Editing a minibinder against a bacterial nucleotidyltransferase

An arginine on a strand of the target, a bacterial nucleotidyltransferase, sat at the heart of the site. The 70-residue starting binder paired a strand with its backbone and laid a helix against it.

Target sequence: MIELCRQLNASGVRYVVIGGFAIIYHGYLRGTSDIDLLIDGSLENIKKIKQTLLYLPDQAIREIEAHEVASYQVVRVADEIVIDLMTKACSVTYEQAAAHVEMAELNGVNIPFLKPELLIQTKDTYRPKDLADREYLQELLKNDQGPEEKRSWWRW

Starting binder: QKKKNKNGRRPRYVVPLGPGVTEEAIAEKLSELFDEDEAEEIAEELKELIEDINYKNYIPPKIRPVKSKQ

Structure prediction before any mutation:
Amino acid sequence: MIELCRQLNASGVRYVVIGGFAIIYHGYLRGTSDIDLLIDGSLENIKKIKQTLLYLPDQAIREIEAHEVASYQVVRVADEIVIDLMTKACSVTYEQAAAHVEMAELNGVNIPFLKPELLIQTKDTYRPKDLADREYLQELLKNDQGPEEKRSWWRW
Amino acid sequence: QKKKNKNGRRPRYVVPLGPGVTEEAIAEKLSELFDEDEAEEIAEELKELIEDINYKNYIPPKIRPVKSKQ
């Protein structure tokens, strides 16, 4: 994840980390493997993403055209790492998310994580896993603490 | 199991998914595009994603294998 974000930052990609990695950043100890990115849906940004992801060994991103990415609810790119690209997560768009980001520095890389206030809205589903994440986020918001401690295992 | 080692190479693919995708539709498409072993692996990797999307609307999936190479 950290190297992916380094590459995205170097290319000027507009994105926000959501899903499992954002939940873990906010202190919920659980496993995750895929990287969920809420991205700006402009063609310009998507072209930057396509160019950026060519650094991955299989260049899987070549199998989808830039104009198609925003047309789907999610695009999974199963390369050496698994990346899920979406322009909207439940009710949350990139434009809303960009105003509610916590920038975290991990191994010298600045990573935009979605703040709990909107992250909880991306979990508005009936899936049991999402219900657990929502319960954690609800408690975090009730305590009004924010993420005070980063996880040192953030080196995937 | 999240990732195989480099010798057991996990399947590579891109899948654009819309609302209403079903496991059955994906399994049928995967069997057309991949051999049985790969199709089973991809279906397992997609299971949670499909469940997440199934709370929305249905659109048939379009799965694209990464070009084969040496």

All structures and effects came from comparing computed models, and none was measured.

Trial 1 was the binder edit R10F, and the takeaway was that predicted binding deteriorated. In its loop, R10 had hydrogen bonded to the backbone of target D79 and E80. A phenylalanine side chain cannot donate such bonds, which may be why the variant had no reliable placement.

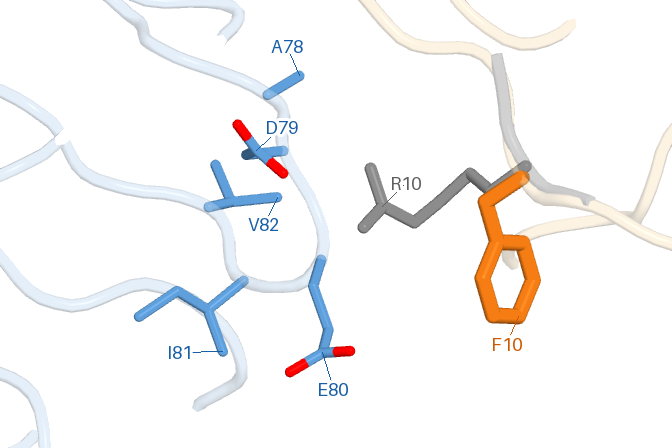
R10F near target D79 and E80, with the old side chain gray, the new one orange and target residues blue. The close-ups each come from a single predicted structure, whose polar contacts are dashed; a bond that most other predictions lack is treated as absent in the text.

For trial 2, combining K3S, R10Q and R64E, binding probably deteriorated sharply. No dependable complex emerged. Of these binder residues, only R10 had held steady contact, so its bonds to target D79 and E80 were the likeliest loss, though no edit was isolated.

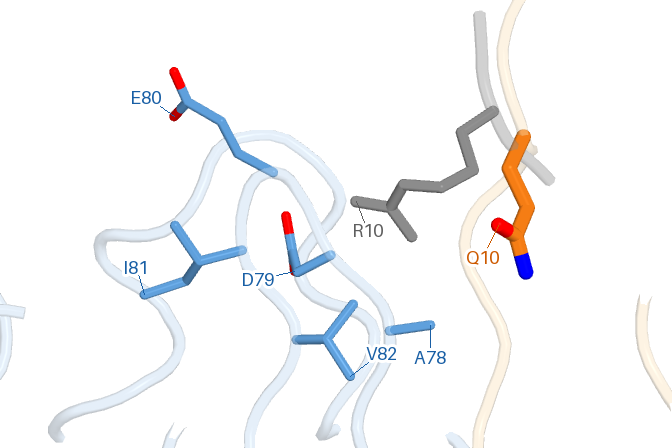
R10Q near target D79 and E80.

Owing to P16A in trial 3, the modelled complex strengthened. P16, in the binder's first strand, had rested against target I64 and Y72, while alanine kept only Y72. The contacts did not explain the gain, but removing proline's backbone constraint may have eased strand pairing. P16A entered the baseline.

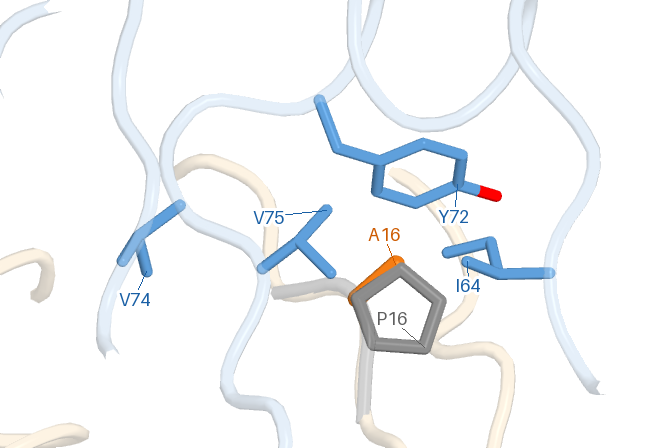
P16A beside target I64 and Y72.

Trial 4 modified the binder through R12K, V15E and K69F, and its predicted affinity fell steeply. Binder R12 had formed a salt bridge with target D58, V15 had paired with and leaned on target R76, and K69 had lacked a steady partner. The variant could not be placed reliably, perhaps because glutamate suits a strand less well than valine, or because lysine replaced arginine poorly.

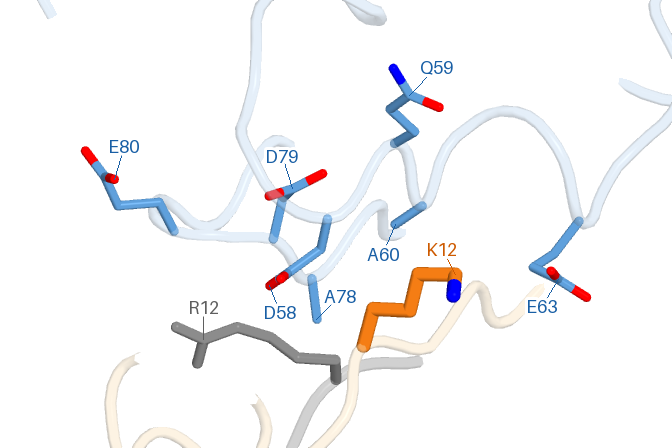
R12K near target D58 and D79.

The takeaway for L17V in trial 5 was weaker predicted binding. Both residues made backbone hydrogen bonds from the first strand to target Q73 and V74 and nestled against V74. These unchanged contacts left the result unexplained, although the shorter valine may have fitted less snugly.

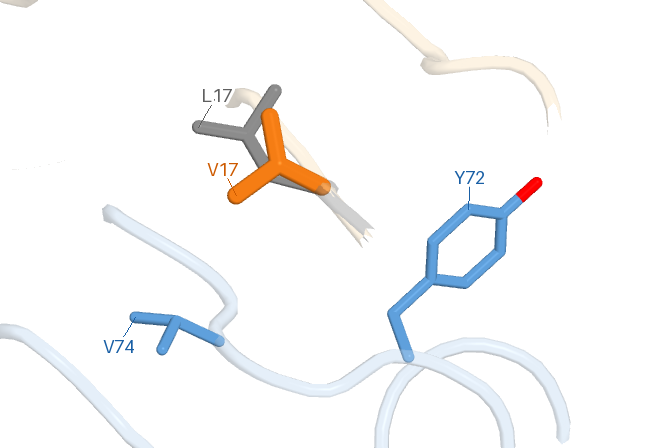
L17V beside target Y72 and V74.

For the P60K variant in trial 6, binding probably persisted about unchanged. Neither residue at this loop position engaged the target consistently. The edit was not kept.

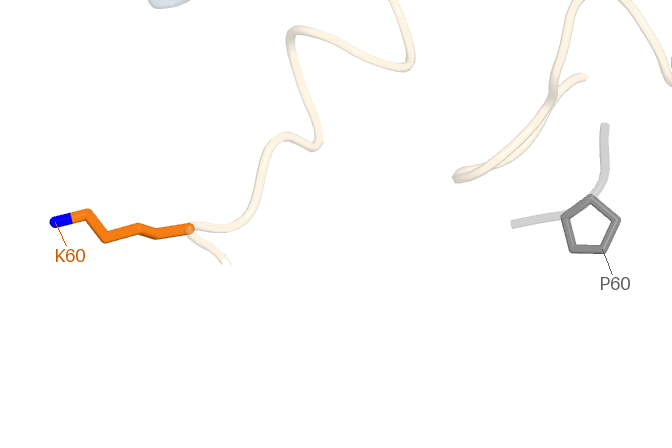
P60K, with the old binder laid onto the new pose and no target residue near enough to draw.

Owing to R10I in trial 7, the computed complex weakened. The hydrogen bonds to the backbone of target D79 and E80 disappeared, and isoleucine found no lasting contact. With the phenylalanine and glutamine variants, this suggested that the acidic target loop preferred a long, positive donor.

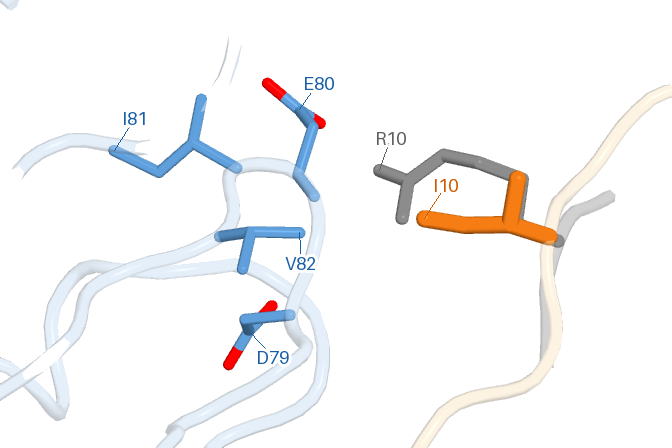
R10I near target D79 and E80.

Trial 8 altered the binder through L49E, and its expected affinity fell greatly. L49, on the second helix, had covered target V74 and R76, whereas the variant had no trustworthy bound arrangement. Burying a carboxylate against valine plausibly cost more than any attraction to arginine could repay.

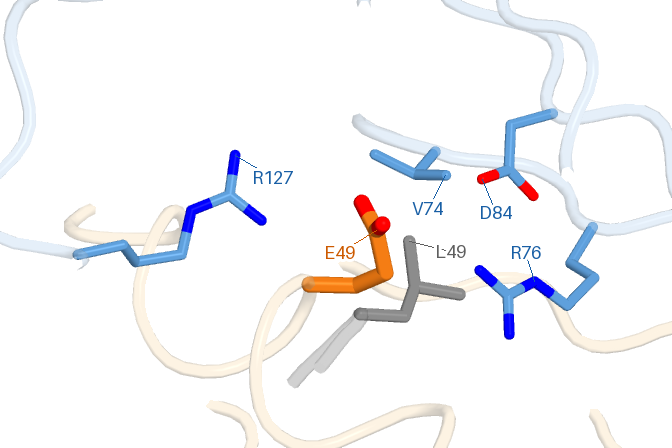
L49E near target V74 and R76.

For D52S, I53L and N54D in trial 9, the takeaway was a large improvement in predicted binding. Binder D52, in the second helix, had formed a salt bridge with target R127 but lay near the like charge of target D130. Serine still touched R127 without that repulsion. In the following loop, L53 kept target Q73 and let go of V74, while D54 gained packing and a backbone hydrogen bond with Q73, where asparagine had made no steady contact. Binder L46 also settled against target R76. Charge relief and the new contacts may both have helped, but credit could not be divided. All three edits joined P16A in the baseline.

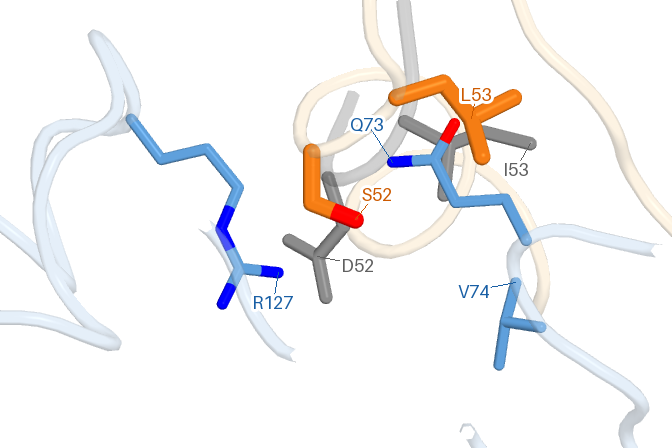
D52S and I53L near target Q73, V74 and R127.

For the P19K variant in trial 10, binding probably deteriorated severely. Both residues only grazed target Q73, so the contacts offered no explanation. Proline may have stiffened the loop after the binder's first strand.

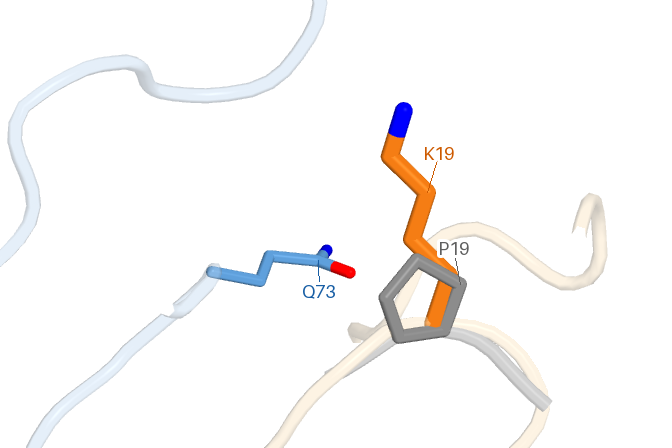
P19K beside target Q73.

Owing to V15Q, L53H and P65H together in trial 11, the modelled complex weakened greatly and its arrangement became uncertain. Binder V15 had paired with target R76, L53 had lain against target Q73, and P65 had brushed target E63. As in trial 4, a polar residue replaced V15, a possible cause that the accompanying edits obscured.

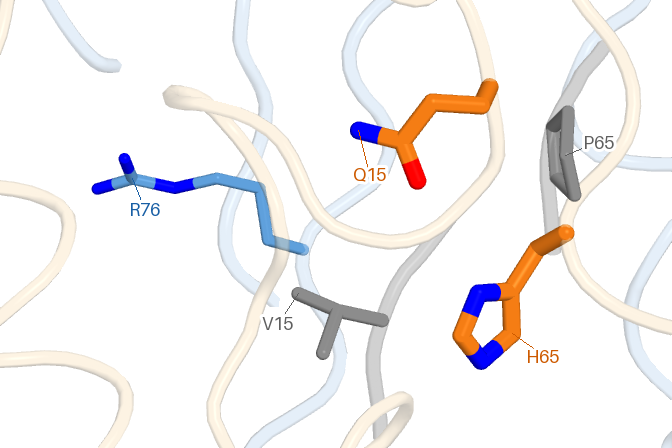
V15Q and P65H with target R76, the variant laid onto the earlier design's pose.

Trial 12 changed the binder through I59E, and its predicted affinity dropped sharply. This loop isoleucine had pressed against target Y72, which glutamate hardly reached. The aromatic ring likely favored a nonpolar neighbor.

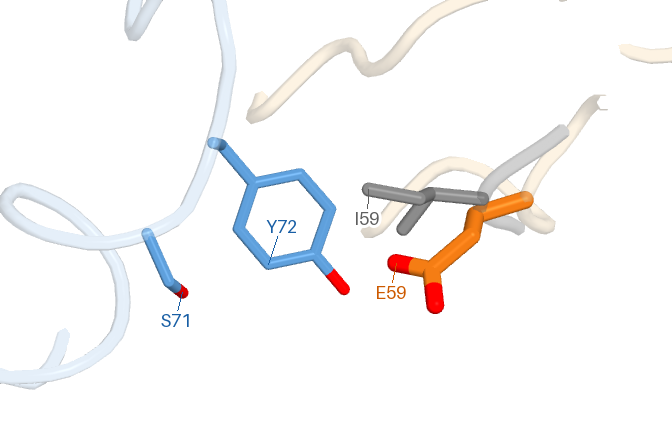
I59E near target S71 and Y72.

Trial 13 repeated P60K on the newer baseline, and the takeaway was that predicted binding deteriorated. Unlike in trial 6, this position now made a backbone hydrogen bond to target Y72. Lysine kept it, so no lost contact explained the result. Proline's rigidity may have mattered more once the loop lay on the target.

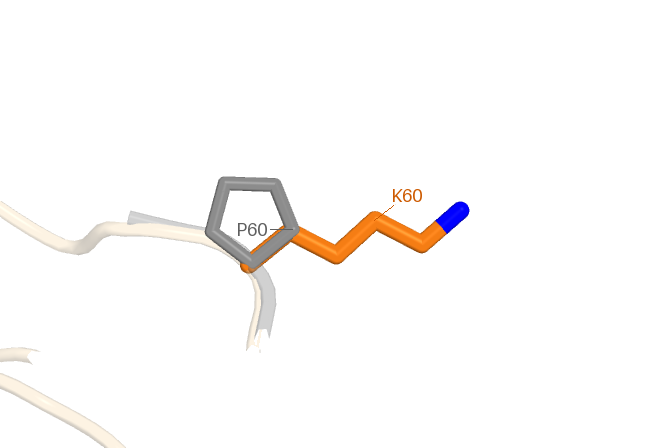
P60K, with no target residue near enough to draw.

For the G18W variant in trial 14, binding probably worsened greatly. The loop glycine had skimmed target Y72 and Q73, and tryptophan lay against S71 and Y72. Binder P19 gained packing with target Q73, but L17 lost its packing with target V74, as did L49 with target R76. Binder E45 traded its backbone hydrogen bond to R76 for a salt bridge and approached the like charge of target D34. The bulky ring seemed to win contacts at the edge by disturbing the center.

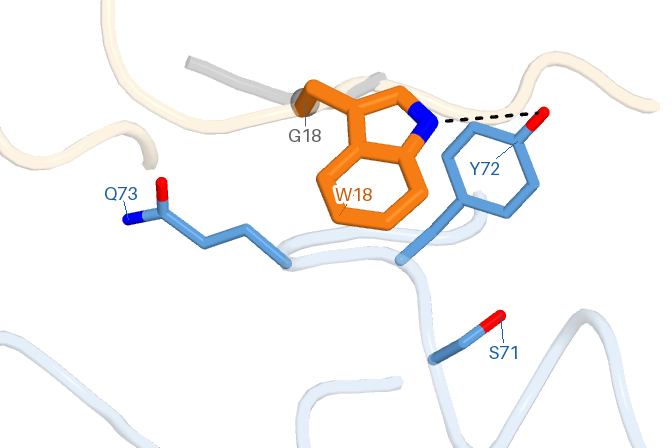
G18W beside target S71, Y72 and Q73.

Owing to V14Y, L17F and E48M in trial 15, the computed complex became far weaker, with no convincing placement. Binder V14 had nestled among target A60, E63, I64 and V77, and L17 against target V74. On the second helix, E48 had made a backbone hydrogen bond to target R127 and a salt bridge with K129. Aromatic crowding along the strand, the lost charge, or both could have been responsible.

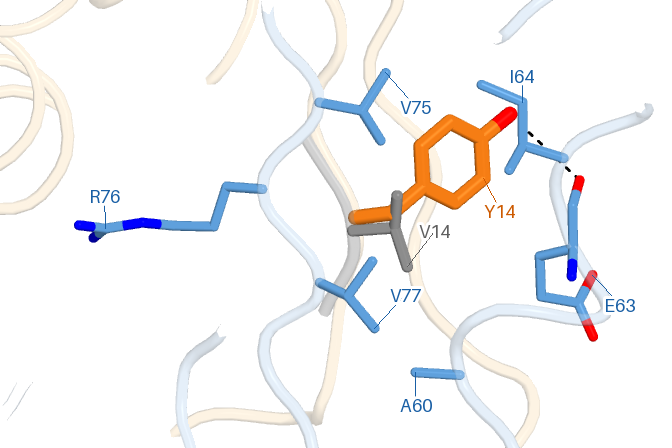
V14Y among target A60, E63, I64 and V77.

Trial 16 modified the binder's second strand through R64T, and its predicted affinity held about steady. Threonine still touched target E63 but lost arginine's hydrogen bond to that backbone and its salt bridge with target E68. Binder S52 gained a backbone hydrogen bond to target Q73. Meanwhile, V15 lost its packing with target R76, and P60 and K62 lost their respective bond and packing with target Y72. The arginine's polar contacts appeared dispensable or compensated, and the edit was not kept.

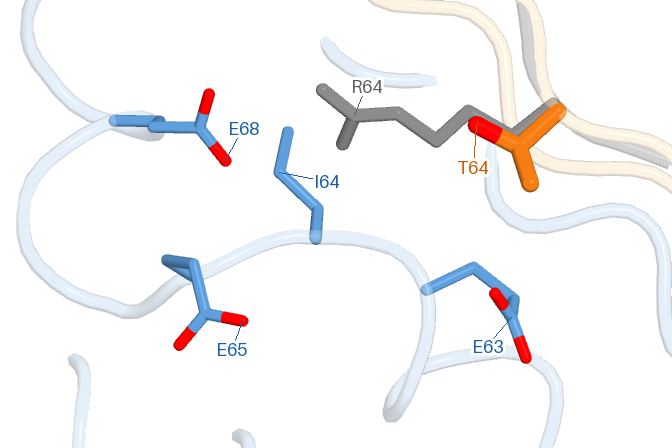
R64T near target E63 and E68.

The takeaway for S68V in trial 17 was that predicted binding stayed about the same. Either residue in the binder's tail only brushed target D58, and the baseline stood.

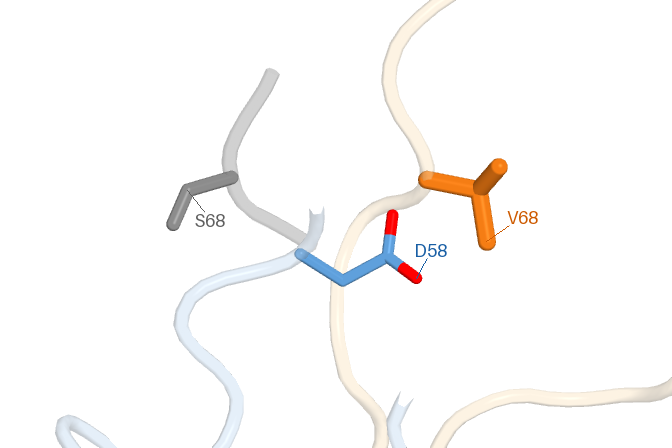
S68V near target D58, with the old binder laid onto the new pose.

The best design overall carried P16A, D52S, I53L and N54D. It was predicted to bind far better than the start, with a confidently modelled interface.

Final binder: QKKKNKNGRRPRYVVALGPGVTEEAIAEKLSELFDEDEAEEIAEELKELIESLDYKNYIPPKIRPVKSKQ

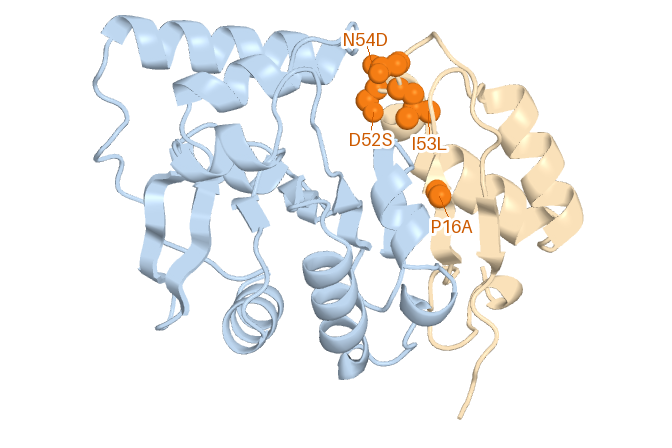
The whole final complex, with the target pale blue, the binder pale orange and side chains that differ from the start as orange spheres.

The predictions favored a binder strand whose Y13, V15 and L17 paired with the backbone of target A78, R76, V74 and Q73. Along it, they favored valines at 14 and 15, alanine over proline at 16, and leucine at 17, followed by glycine and proline. Ahead of the strand, binder arginines suited the acidic target loops, with R9 and R12 bridging to target D58 in the final model. R10 was preferred in the early designs, though it was not among the final contacts.

On the binder's helix, the favored design placed nonpolar L46 and L49 over target R76, with L49 also covering V74, acidic E48 by target K129, and small, neutral S52 by target R127. Binder L53 and D54 met target Q73, though their benefit was seen only together with S52. Nonpolar I59 and rigid P60 suited target Y72. The predictions argued against glutamate at binder positions 49 and 59, tryptophan at 18, and lysine in place of P19 or P60. Less certainly, since those edits came in groups, they disfavored polar residues at 15 and aromatic ones at 14 and 17.